A nanobody against a pyridoxamine 5'-phosphate oxidase domain protein

The starting design is a 115-residue nanobody modelled against a pyridoxamine 5'-phosphate oxidase N-terminal domain-containing protein from an unclassified Chloroflexota bacterium. All structures and binding outcomes here are computer predictions, not measurements. Residues are numbered sequentially along each chain, without an antibody numbering scheme.

Target: MVQRATALSERARRFLLEPRGAVLGTLNPDRSPHLTVIWYELREDEIVFNTTASRVKARNLSRDPRASILVGDMSIYVRIDGRGREVASGGDALEDIRRLAIRYDGPEAAERQVREVWSKQDRVTYALSIERVYEYGLE

Starting nanobody: QVQLVESGGGLVQAGGSLRLSCAASGFTVKYYLMAWYRQAPGKEREWVAAIFPGGGRTKYADSVKGRFTISRDNAKNTVYLQMNSLKPEDTAVYYCYVLLTREYWGQGTQVTVSA

The nanobody sits against the target helix bearing Arg98, Arg99 and Ile102, and the turn that follows it. From CDR3, Leu99 lies on target Arg99 and Ile102, the backbones of Leu100 and Thr101 hydrogen-bond to that arginine, and Glu103 forms a salt bridge with target Arg98. From CDR2, Phe52 covers target Tyr104, Asp105 and Gly106, while Arg57 and Lys59 hydrogen-bond to the target backbone at Tyr104 and Asp105. Leu33 of CDR1 meets target Ile102 and Pro107, and framework Tyr37 and Trp47 also rest on that proline. To one side, binder Tyr31, Tyr32 and Pro53 reach the target stretch from Arg14 to Pro19.

Each round mutates the baseline, the best design so far, and is judged against it.

Round 1 combines F52H and L99E, a pairing predicted to be strongly unfavorable. The model no longer places the nanobody with confidence. Histidine offers a smaller, more polar ring to the target's turn, and glutamate puts a charge where leucine lay against target Ile102. Target Arg99 could in principle pair with that charge, but no rescue is evident. Either mutation could be responsible.

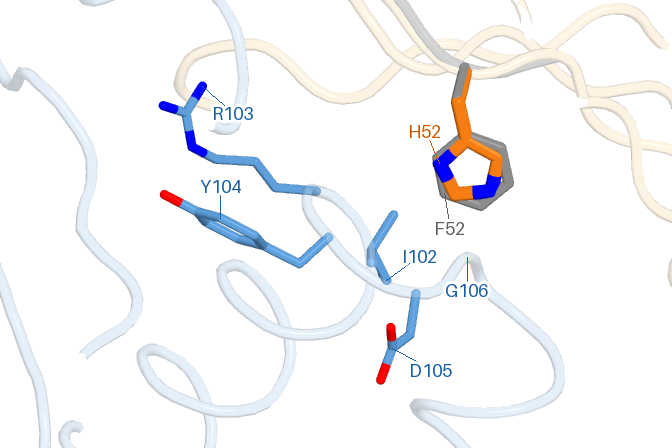
F52H, laid onto the earlier pose, near target Tyr104, Asp105 and Gly106, with the old side chain gray, the new one orange and target residues blue. Dashes in these pictures mark polar contacts in a single prediction; the description keeps to bonds found in a majority of the models.

In round 2, the predicted effect of L33D with L99S on binding is a large reduction, and again no reliable pose emerges. Both binder leucines contact target Ile102 in the baseline. Exchanging them for short polar side chains probably strips that isoleucine of its nonpolar cover, and aspartate would be costly to bury.

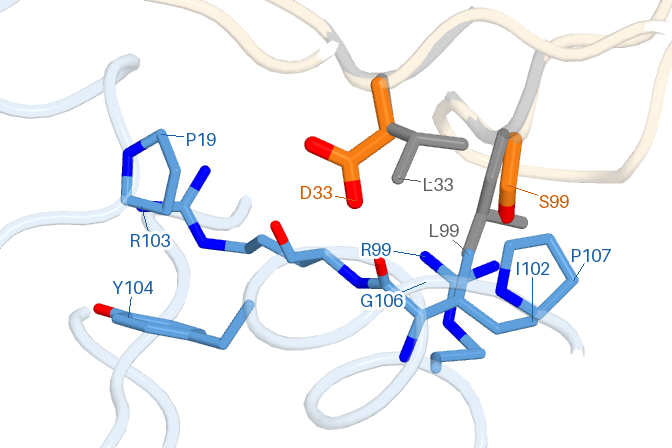
L33D and L99S, laid onto the earlier pose, near target Arg99, Ile102 and Pro107.

Round 3 applies L99S alone and yields what is predicted to be a much looser binder, with no settled placement. This mutation therefore suffices to undo the modelled interface. Leucine can pack against both target Ile102 and the hydrocarbon stem of target Arg99, whereas serine is presumably too short and polar to do so.

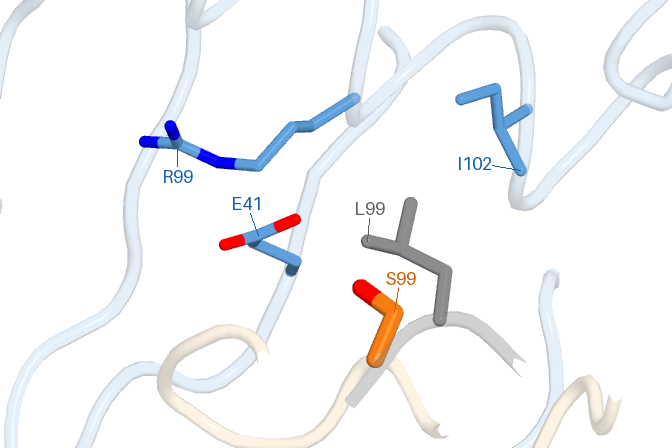
L99S beside target Glu41, Arg99 and Ile102.

Versus the baseline, F52V in round 4 is expected to bind far worse, and its position on the target becomes uncertain. Phenylalanine lays a broad, flat face over the turn from target Tyr104 to Gly106, where glycine leaves the backbone accessible. Valine is also nonpolar, so the loss suggests that reach and shape matter here.

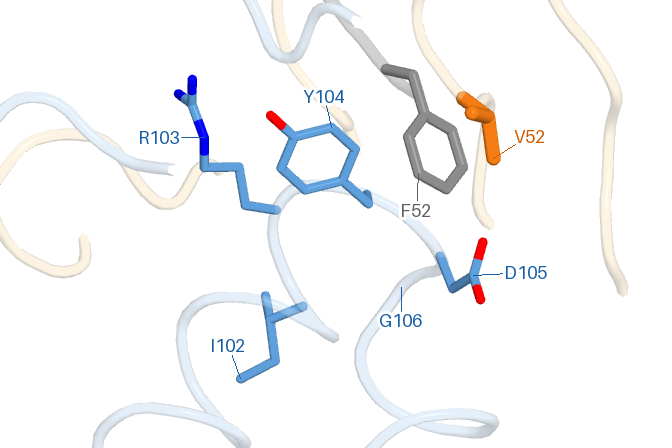
F52V beside target Tyr104, Asp105 and Gly106.

Adding T101V in round 5 should make binding essentially no different. Binder residue 101 hydrogen-bonds to target Arg99 through its backbone, and valine keeps that bond. The two side chains have nearly the same shape, so the threonine hydroxyl appears dispensable. The baseline retains threonine.

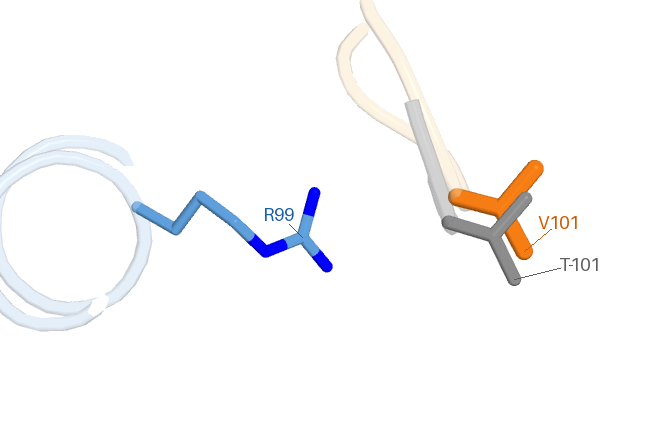
T101V beside target Arg99.

Round 6 pairs L33I with L99W, and the prediction is strongly unfavorable. No dependable pose remains, although both replacements are hydrophobic. Tryptophan may be too bulky for the space beside target Arg99 and Ile102, and isoleucine, branching closer to the backbone, may fit differently against target Ile102 and Pro107. Their effects cannot be separated.

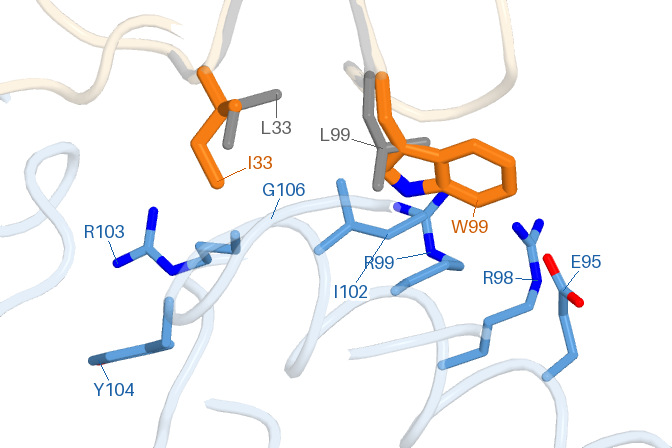
L33I and L99W, laid onto the earlier pose, near target Arg98, Arg99, Ile102 and Arg103.

The computed effect of F52Y in round 7 is a large reduction in binding, with the docking left unresolved. Tyrosine keeps the ring that lies on the target's turn and adds only a hydroxyl. The likely reading is that the site is closely fitted, with no room or hydrogen-bond partner for an oxygen at the ring's tip.

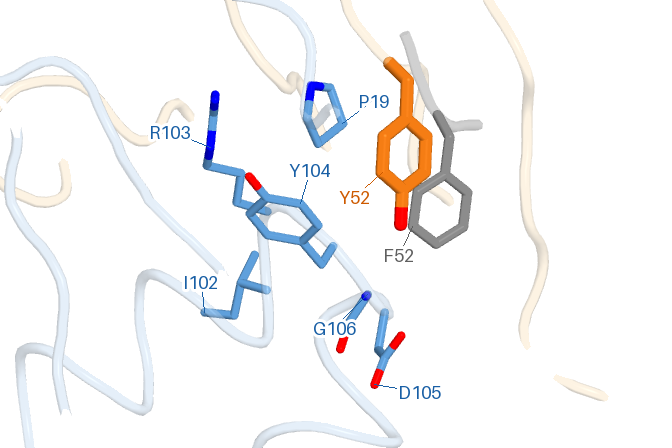
F52Y beside target Pro19, Tyr104, Asp105 and Gly106.

M34S, applied in round 8, yields a tighter binder in the prediction and becomes the baseline. Neither methionine nor serine makes steady contact with the target. Elsewhere, binder Leu100 loses its backbone hydrogen bond to target Arg99, and binder Glu103 comes near the like-charged target Glu95, so the contacts do not explain the gain. Position 34 usually faces the nanobody's core, and a smaller residue might let the loops settle differently.

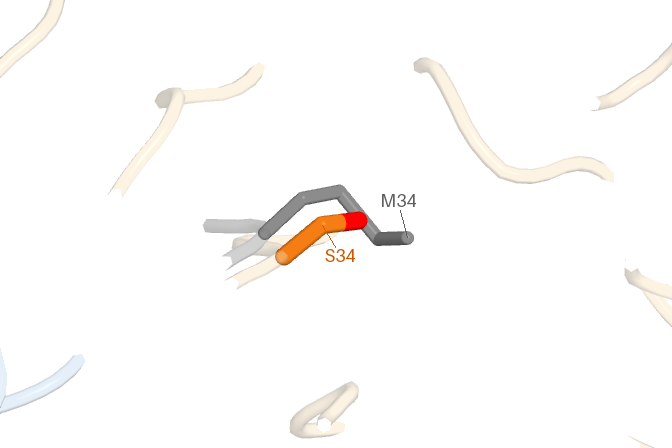
M34S, with no target residue close enough to be drawn.

Against this baseline, Y32F with E103D in round 9 is predicted to bind far worse, and the model finds no convincing arrangement. Binder Tyr32, which only grazes target Leu17 at this stage, loses its hydroxyl. Binder Glu103, salt-bridged to target Arg98 and close to target Glu95, keeps its charge but loses reach. These modest chemical changes give no clear account of so large a loss.

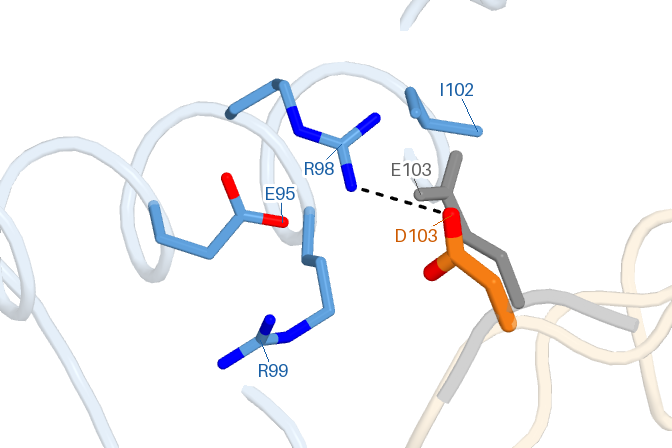
E103D beside target Glu95, Arg98 and Arg99.

Adding L99Y in round 10 should make binding much weaker, and it leaves the pose undetermined. A rigid ring with a polar tip replaces the leucine on target Arg99 and Ile102. Since both serine and tyrosine fare badly as single mutations, the position appears to need an aliphatic side chain of intermediate size.

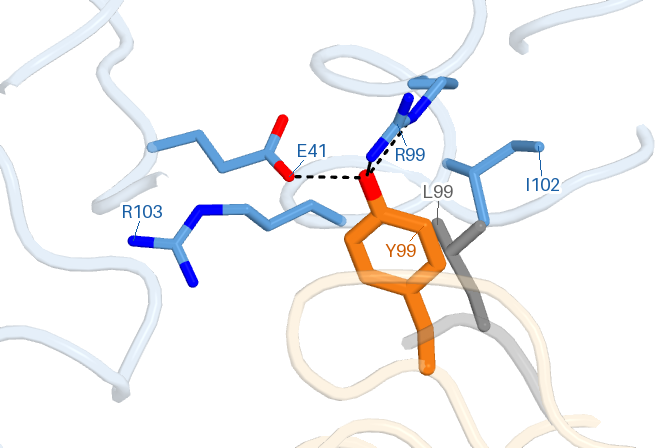
L99Y beside target Glu41, Arg99, Ile102 and Arg103.

Round 11 tests L33S, which is computed to be strongly unfavorable. The leucine spans target Ile102 and Pro107, and with serine the nanobody has no well-defined position. Serine probably leaves a gap against this nonpolar surface, making binder Leu33 important in its own right.

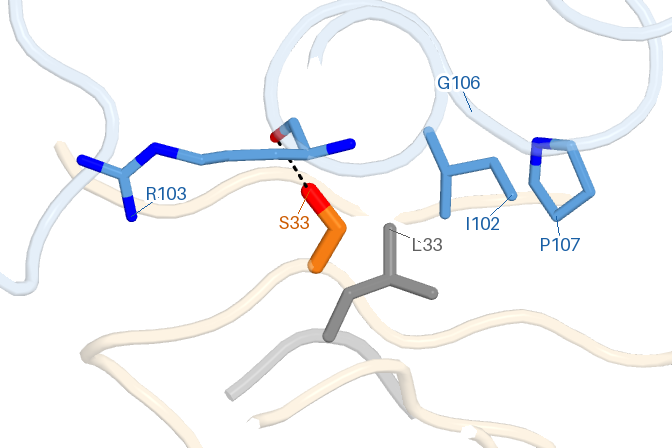
L33S beside target Ile102, Gly106 and Pro107.

In round 12, the modelled effect of T101L on binding is a reduction. Leucine keeps the backbone hydrogen bond to target Arg99 and adds packing against target Arg43, while binder Leu100 regains its own bond to Arg99. The added contacts thus bring no benefit. Given that valine was tolerated, a longer hydrophobic side chain may be poorly suited to this charged edge of the site.

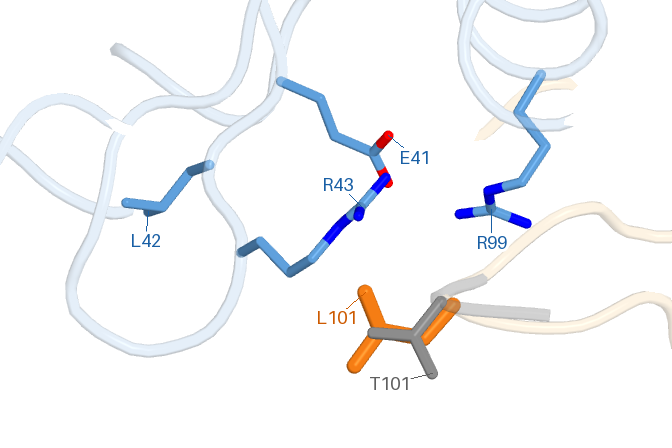
T101L beside target Glu41, Leu42, Arg43 and Arg99.

F52M with L100H, applied in round 13, yields a far looser predicted binder that the model cannot place reliably. Binder Leu100 has only a marginal contact with target Arg99, whereas Phe52 rests on target Asp105 and Gly106. Losing the flat ring to a flexible chain would fit the earlier results at position 52, though the histidine may also contribute.

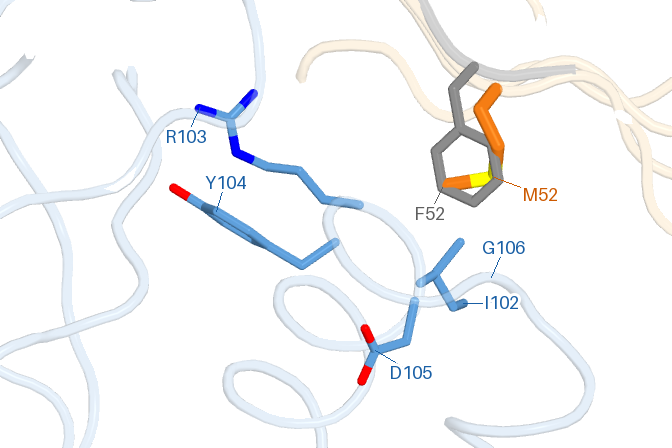
F52M beside target Tyr104, Asp105 and Gly106.

Versus the baseline, Y31E with T101Y in round 14 is expected to bind far worse, with no trustworthy pose. Binder Tyr31 packs against target Arg14 and Leu17, and glutamate, though complementary to the arginine, offers the leucine little nonpolar surface. Tyrosine at 101 brings still more bulk than the leucine of round 12. Either change could account for the loss.

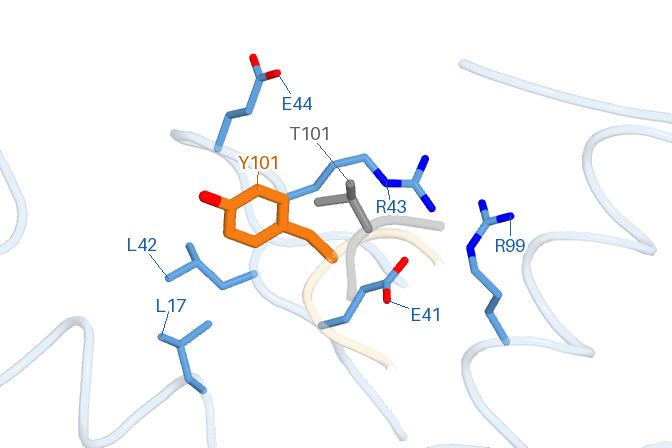
T101Y beside target Glu41, Leu42, Arg43 and Arg99.

Adding T28P and R102L in round 15 should make binding tighter, and both enter the baseline. Binder position 28 has no steady target contact before or after. Binder Arg102 brushes target Arg99, a contact that leucine does not keep, and binder Leu33 loses its packing on target Pro107. Removing a positive charge near the target's arginines may relieve repulsion, and proline may stiffen CDR1, but neither effect is isolated.

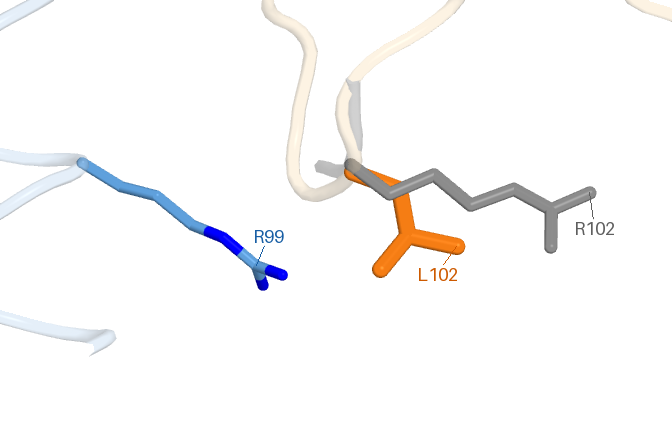
R102L near target Arg99.

Round 16 brings Y32H and G54Q, together predicted to be strongly unfavorable. The nanobody loses its defined placement. Histidine offers target Leu17 less nonpolar surface than tyrosine does. Binder Gly54 lies just within reach of target Glu18, and a glutamine side chain could crowd that spot or strain the CDR2 turn. The result does not distinguish these possibilities.

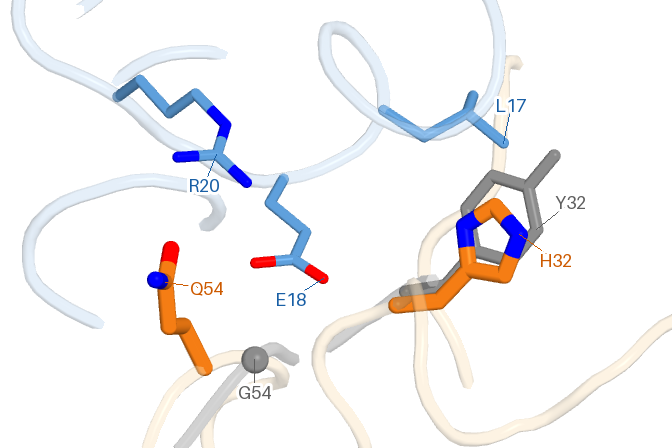
G54Q and Y32H beside target Leu17, Glu18 and Arg20.

The predicted effect of Y32A with E103D in round 17 is a reduction in binding. Alanine gives up the contact with target Leu17, while aspartate forms salt bridges with both target Arg98 and Arg99. Binder Leu33 regains target Pro107, and binder Tyr97 packs on target Ile102. Losing the tyrosine may outweigh these additions, although aspartate is never tested alone. The pose survives here, so E103D does not invariably disrupt it.

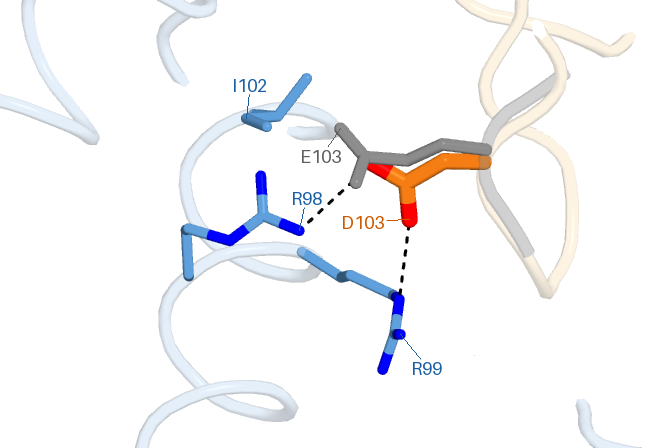
E103D beside target Arg98, Arg99 and Ile102.

T101N with L102E, applied in round 18, yields a tighter predicted binder, and both mutations are kept. Binder Thr101, by now packing on target Arg43 as well as bonding to target Arg99, gives way to an asparagine that instead hydrogen-bonds to the backbone of target Leu42. A small amide suits the exposed backbone of a strand. Glutamate at 102 makes no steady contact, but may complement the nearby target arginines at a distance. The gain belongs to the pair.

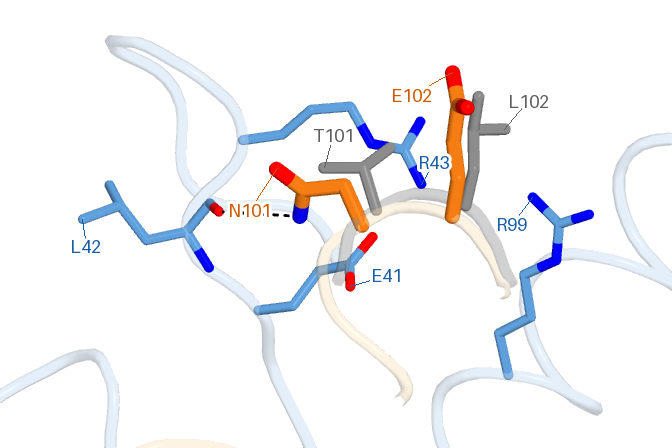
T101N and L102E near target Glu41, Leu42, Arg43 and Arg99.

This design is the best overall and carries T28P, M34S, T101N and R102E relative to the start. It is predicted to bind far better than the starting nanobody, with moderate confidence in the modelled interface.

Final nanobody: QVQLVESGGGLVQAGGSLRLSCAASGFPVKYYLSAWYRQAPGKEREWVAAIFPGGGRTKYADSVKGRFTISRDNAKNTVYLQMNSLKPEDTAVYYCYVLLNEEYWGQGTQVTVSA

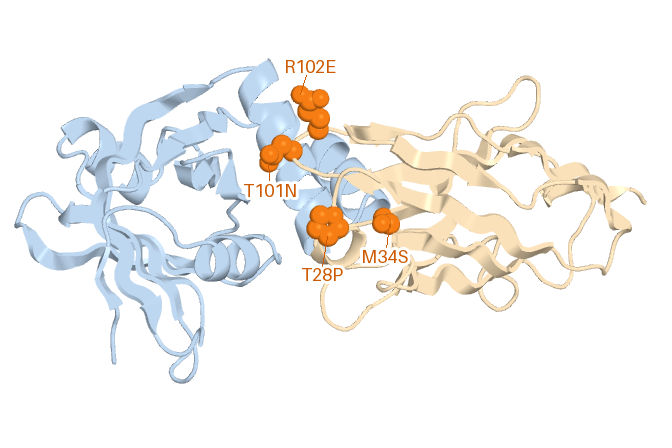
The whole final complex, with the target pale blue, the binder pale orange and the side chains that differ from the start as orange spheres.

The predictions favor a closely fitted nonpolar center over the end of the target's helix. Binder Leu33 and Leu99 cover target Ile102, with Leu99 also lying on target Arg99 and Arg103, and binder Phe52 lies over target Asp105 and Gly106. Every variant altering one of these positions fares far worse, including single mutations at each, so shortening any of them, or adding bulk or polarity at 52 or 99, is best avoided.

Around that center, the favored design keeps binder Tyr31 and Tyr32 on target Leu17, glycine at 54, and Glu103 paired with target Arg98, although these were varied only in combinations. The binder's Tyr37 and Trp47 on target Pro107, Pro53 on target Pro19, and backbone-binding Arg57 and Lys59 persist but remain untested. The predicted gains come at or beyond the rim, with serine at binder position 34, proline at 28, and a small polar residue at 101 beside an acidic one at 102. Bulky side chains at 101 and a positive charge at 102 appear less suitable beside this arginine-rich surface.